# Fitting a nanobody to an SCP2 domain

How can a binder cover greasy side chains while satisfying the polar groups among them? That is the problem at this site on an SCP2 sterol-binding domain-containing protein from a Clostridia bacterium. All structures here are modelled, and every effect on binding is a computed judgment of the predicted interface, not a measurement.

Target sequence: MSQEAIKQLEKRLDPQKTSGINGVYQFELTGDDCKQFFVSFIDGKASFGEGINEDADITLTVSTDNFAQILEGKLNPNLAFITGKLKIKGDMQLALKLQAILG

Starting nanobody: QVQLVESGGGLAQAGGSLRLSCAASGRTSGISMMAWFRQPPGKEREFVAAGEWSAGSRYYADSVKGRFTISRDNAKNTVYLQMNSLKPEDTAVYYCAAANLFNPEGNDPIIYWGQGTQVTVSS

Numbering runs sequentially along each chain, not by an antibody scheme. Target residues are labelled as such; all others are the nanobody's. Each candidate is built on and compared with the parent sequence, the best design so far, and its mutations are kept only if it ranks better.

## CDR3 and its neighboring loops

Q: The starting nanobody cannot be placed reliably, so its contacts are unknown. What does I110E in CDR3 do?

A: It is predicted to strengthen binding and is kept. The glutamate only grazes target F81, which does not explain the gain.

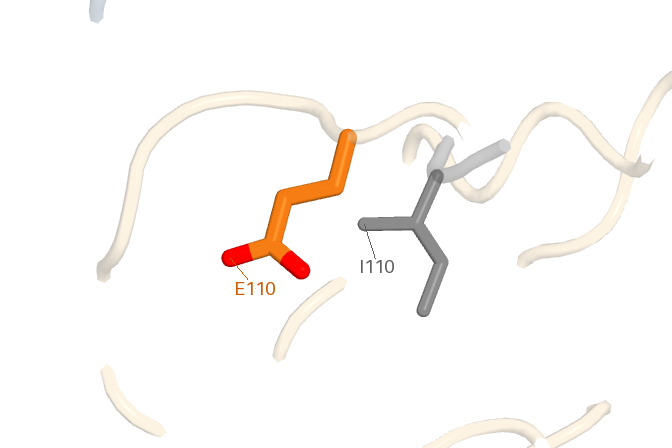
I110E, with no target residue near enough to draw; close-ups show old side chains in gray, new ones in orange and target residues in blue. The close-ups each come from a single predicted structure, whose polar contacts are dashed; only those that persist from model to model count as bonds in the text.

Q: S32 in CDR1 brushes target N78. In CDR3, N103 lies against target M92, while D108 meets target K89 and hydrogen-bonds to the target G90 backbone. What about S32N, N103S and D108E?

A: The candidate ranks worse and has no dependable placement. Lengthening the acid may disturb its hydrogen bond, but no mutation is tested alone.

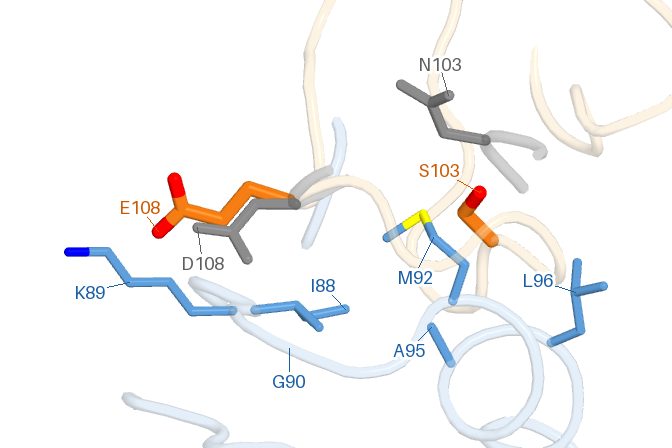
D108E and N103S laid onto the earlier pose, near target K89, G90 and M92.

Q: E52 in CDR2 hydrogen-bonds to target N76, and N107 in CDR3 skims target G90 and M92. How do E52I and N107D fare?

A: They come out behind in the prediction, with the pose uncertain. Isoleucine's side chain cannot hydrogen-bond, which may contribute.

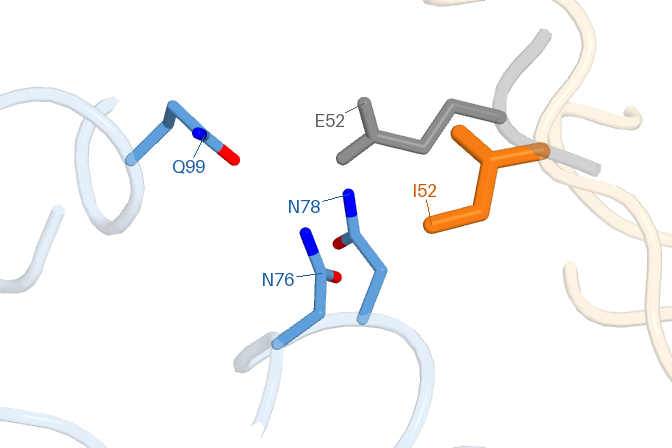
E52I with target N76, N78 and Q99.

Q: E52D shortens that same partner of target N76, while P109L replaces a CDR3 proline resting on target F81, I88 and M92. What follows?

A: The calculation disfavors the pair and settles on no clear pose. Shorter reach or a loosened loop could be responsible.

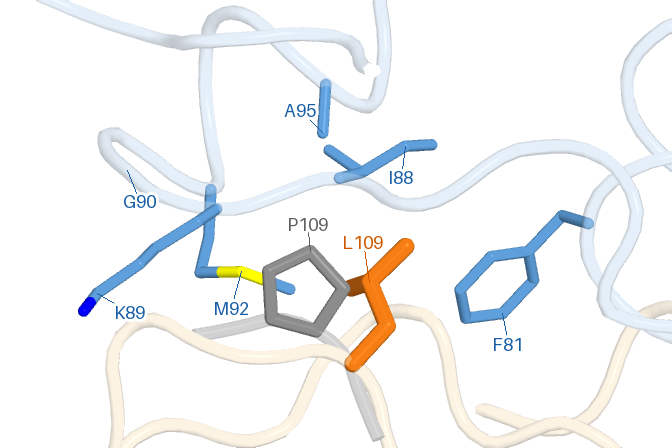
P109L with target F81, I88 and M92.

Q: In CDR3, A99 contacts target F81 and I82, and L101 contacts target F81. What do A99L and L101F change?

A: The ranking is about level, so the parent sequence stays. L99 adds target N78, and F101 lies on target A95 and L96 instead. A35 loses target I82 and F102 loses target L96, so gains and losses may cancel.

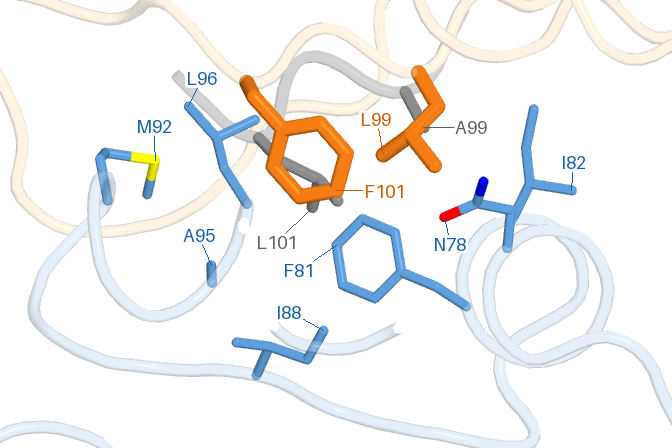
L101F and A99L with target N78, F81, I82, A95 and L96.

Q: S32 brushes target N78, L101 leans on target F81, and F102 on target L96. What is the effect of S32R, L101A and F102L?

A: They are predicted to weaken binding, and no trustworthy pose emerges. Shrinking two hydrophobic side chains plausibly sacrifices packing, though the arginine may also matter.

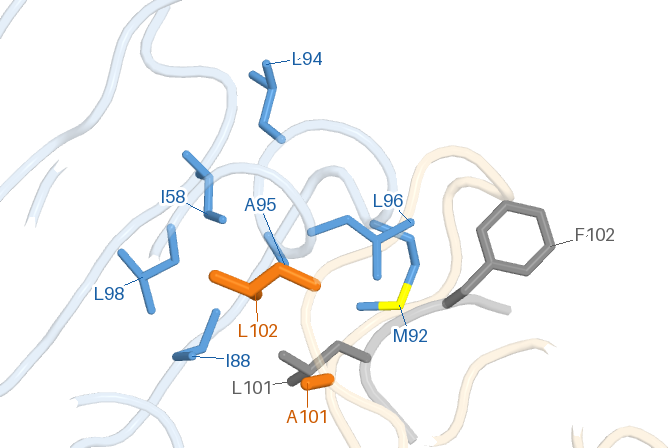
F102L and L101A laid onto the earlier pose, near target M92, A95 and L96.

Q: M33 in CDR1 spans target N78, L79 and I82, while N100 in CDR3 has no consistent partner. What happens with M33S and N100S?

A: The candidate ranks far worse and cannot be placed with confidence. Serine is probably too small and polar to cover that helical patch, although N100 could also support the loop.

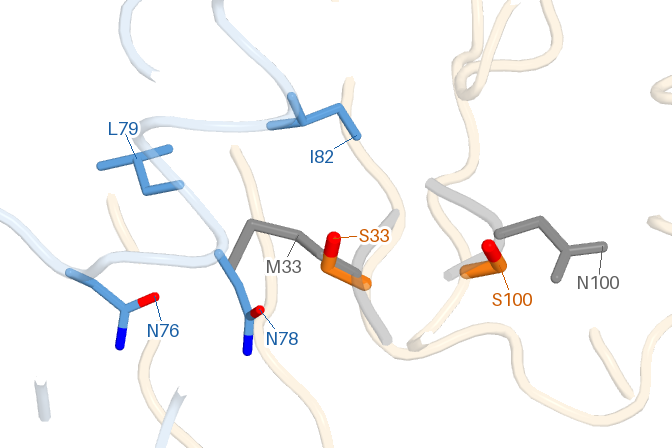
M33S and N100S laid onto the earlier pose, near target N78, L79 and I82.

Q: In CDR2, A50 grazes target L79, and Y59 lies on target N76 and L79, hydrogen-bonding to the former. L101 meets target F81. What of A50R, Y59N and L101Q?

A: They fall far behind in the prediction, leaving the pose unresolved. Each puts a strongly polar group near hydrophobic target surface, a likely mismatch.

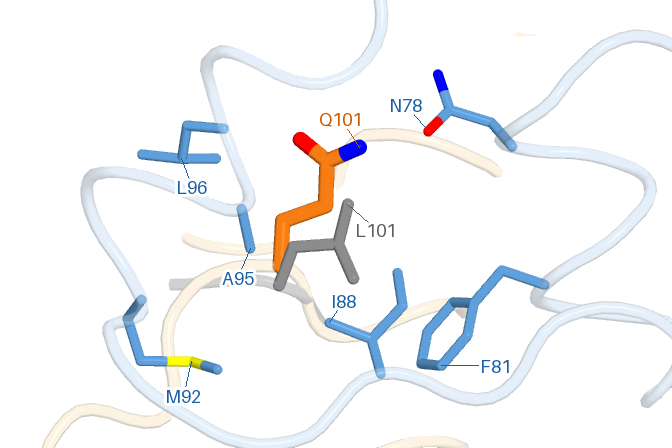
L101Q with target N78, F81 and I88.

## The target's strand and adjacent helix

Q: A99 sits against target F81 and I82, while D108 touches target K89 and bonds to the target G90 backbone. How do A99S and D108Y rank?

A: They rank better and enter the parent sequence. S99 keeps alanine's contacts and adds a hydrogen bond to target N78. Y108 hydrogen-bonds to the backbone of target I88, K89 and G90 and lies along target K89, G90 and M92. Elsewhere, S32 now bonds to target N78, L101 gains target N78 and I88, and F102 leaves target L96. Both new side chains combine packing with hydrogen bonding, so either could explain the gain.

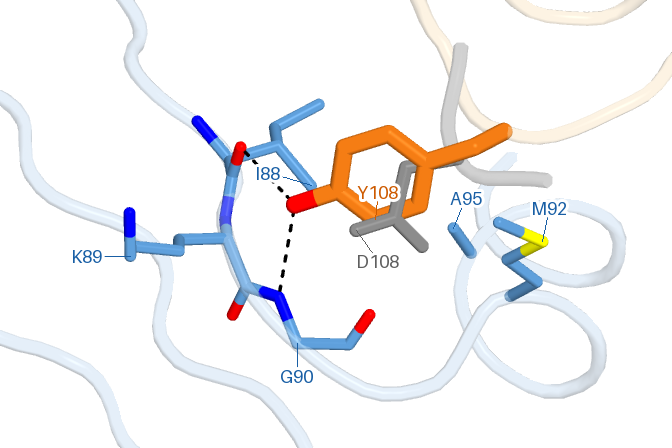
D108Y with target I88, K89, G90 and M92, the old binder laid onto the new pose.

Q: Y59 covers target N76 and L79, with a hydrogen bond to the asparagine, and I111 in CDR3 contacts target F81 and I82. What do Y59W and I111V bring?

A: The calculation favors them, and both are carried forward. Each keeps its packing partners, though W59 lacks the hydrogen bond. A broader ring may compensate, or the smaller valine may fit more easily.

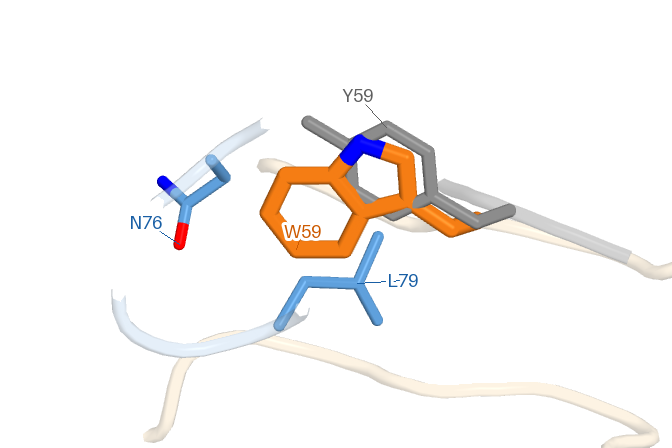
Y59W with target N76 and L79.

## CDR1 and the middle of CDR3

Q: S32 hydrogen-bonds to target N78, and N100 lightly contacts target M92. What results from S32G and N100T?

A: Binding is predicted to weaken. G32 merely skims target N78, and T100 has no lasting contact. Loss of the serine hydroxyl is a plausible cause.

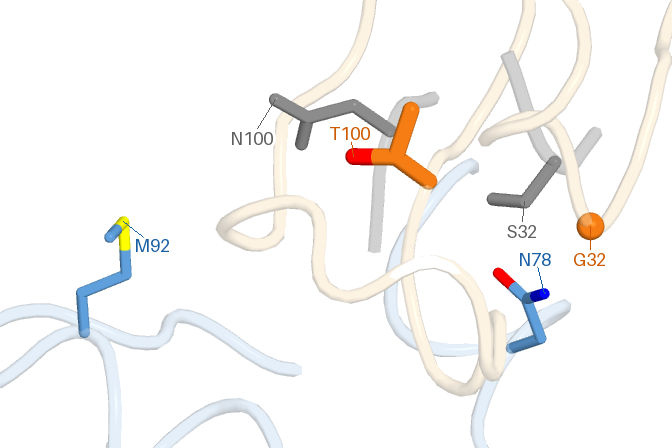
S32G and N100T with target N78 and M92.

Q: P104 rests on target L96, and N107 shares a backbone-to-backbone hydrogen bond with target M92. Where do P104T and N107E lead?

A: They come out ahead in the prediction and are retained. T104 has no stable contact, E107 just reaches target L96, and P109 loses target I88. These contacts do not account for the improvement.

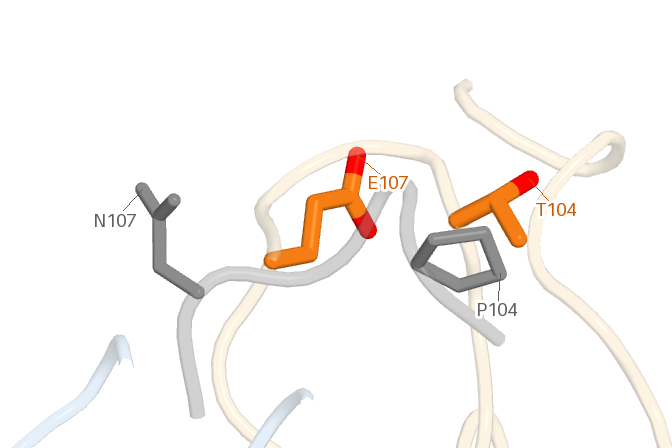
N107E and P104T, the old binder laid onto the new pose, with no target residue close enough to draw.

Q: S32 bonds to target N78, whereas G30 in CDR1 and E105 in CDR3 have no regular partners. How do G30S, S32T and E105D compare?

A: This candidate ranks better and becomes the parent sequence. T32 preserves the hydrogen bond, and S30 and D105 still lack steady contacts, so the source of the gain is unclear.

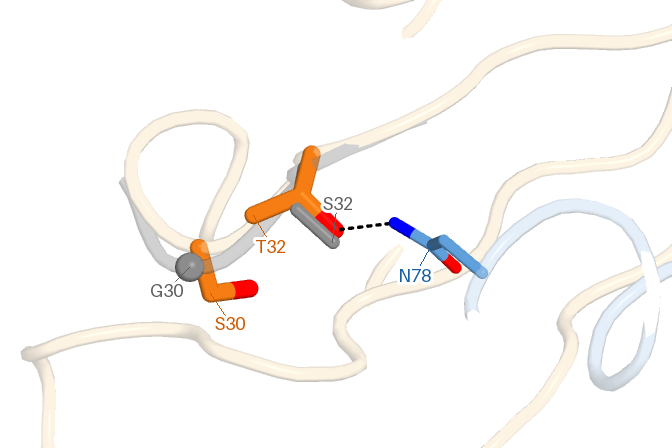
S32T and G30S with target N78.

## Around target N78, F81 and I82

Q: Near the base of CDR3, A97 and S99 both contact target I82, and S99 bonds to target N78. What do A97I and S99R do?

A: They are predicted to weaken binding greatly, and no reliable pose remains. Extra bulk may crowd the helix, or arginine's charge may be costly to bury.

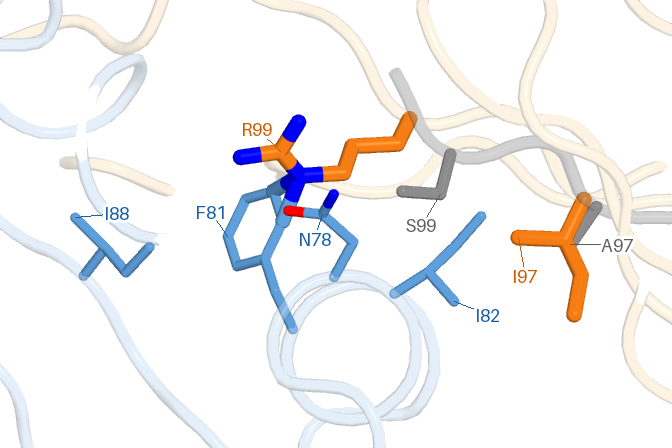
S99R and A97I with target N78, F81 and I82.

Q: S99 has those same partners, and F102 now nestles among target P77, N78, L98 and Q99. What about S99P and F102H?

A: The pair ranks far worse, without a credible placement. Proline removes the hydroxyl and constrains the backbone, while histidine is more polar than phenylalanine; either could hurt.

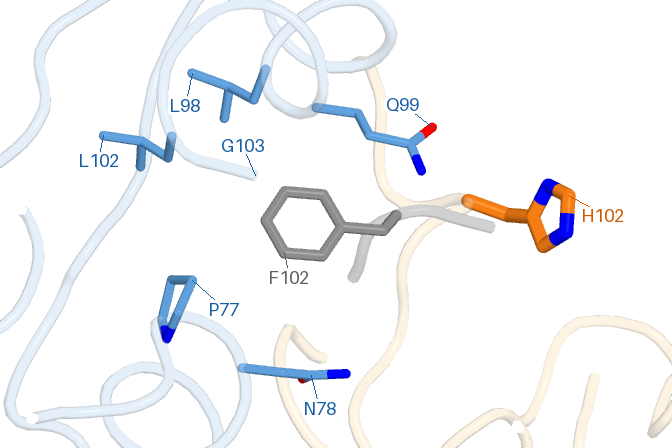
F102H laid onto the earlier pose, near target P77, N78, L98 and Q99.

Q: A98 in CDR3 grazes target I82. L101 lies against target N78 and F81, its backbone bonding to the asparagine. How are A98W and L101Y judged?

A: They are strongly disfavored by the calculation, and the pose is undetermined. Two large rings may not fit, though the earlier level result with L101F suggests that position 101 can accept one.

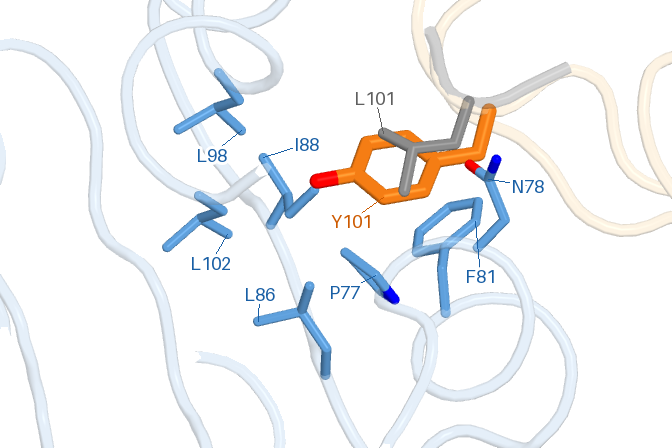
L101Y with target P77, N78 and F81.

Q: T32 hydrogen-bonds to target N78. What does T32F do alone?

A: It comes out far behind in the prediction. F32 loses the bond and only brushes target N78. This isolated mutation suggests a need for a small hydroxyl side chain, consistent with the candidates carrying asparagine, arginine or glycine here.

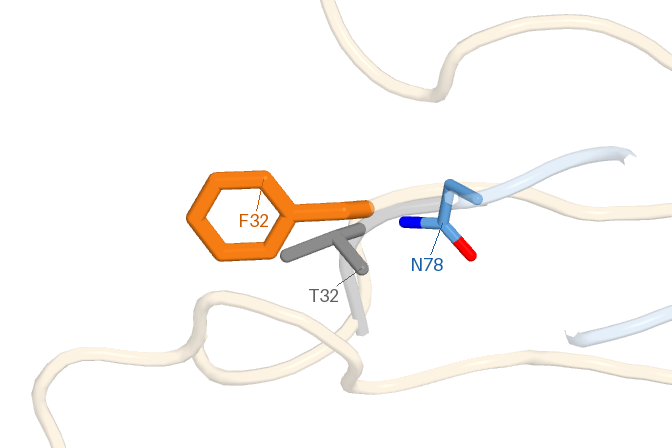
T32F with target N78.

Q: S99 bonds to target N78 and touches target I82. Y108 bonds to the target G90 backbone and covers target G90, M92 and A95. What follows from S99L and Y108E?

A: The candidate ranks far worse. L99 contacts target N78 and F81, E108 contacts target K89, and both hydrogen bonds vanish. T32 also loses its bond to target N78, while A35 and A97 leave target I82. F102 gains target L96, and E107 gains target K89 and a backbone bond to target G90, apparently too little to compensate. Leucine at 99 appeared in a level candidate earlier, so the cost may lie in giving up serine, tyrosine or both.

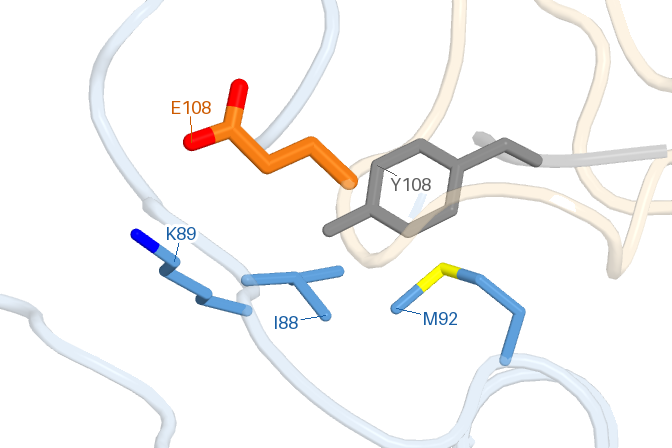
Y108E with target I88, K89 and M92, the old binder laid onto the new pose.

## The whole interface

The best design is the candidate that adds G30S, S32T and E105D to I110E, A99S, D108Y, Y59W, I111V, P104T and N107E. It ranks far better than the start and has a confidently predicted interface.

Final sequence: QVQLVESGGGLAQAGGSLRLSCAASGRTSSITMMAWFRQPPGKEREFVAAGEWSAGSRWYADSVKGRFTISRDNAKNTVYLQMNSLKPEDTAVYYCAASNLFNTDGEYPEVYWGQGTQVTVSS

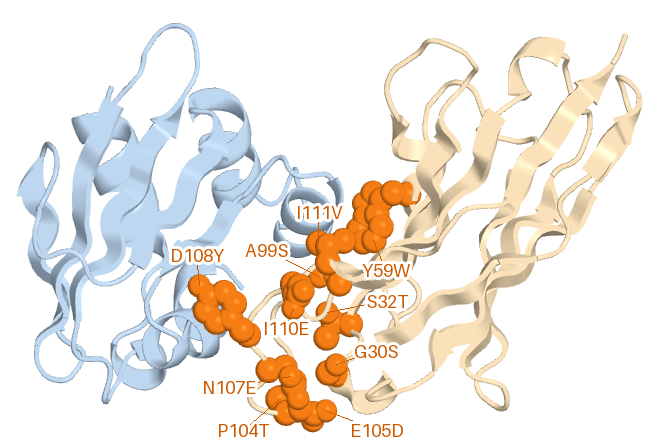
The final complex, with the target pale blue, the binder pale orange and side chains that differ from the start as orange spheres.

The predictions favor hydrophobic cover for target L79, F81, I82 and T83, supplied by M33, A35, W59, A97, L101, P109, V111 and framework residues F37 and F47. Target N78 takes hydrogen bonds from the L101 backbone and from small hydroxyl-bearing residues at 32 and 99. Aromatics extend the interface: F102 sits among target P77, N78, L98 and Q99, and Y108 bonds to the target G90 backbone while covering target M92 and A95.

The predictions disfavor bulk at 32 most clearly. With less certainty, because the mutations come in groups, they also argue against enlarging 97 or 98, placing arginine or proline at 99 or glutamate at 108, and making 33, 101 or 102 smaller or more polar.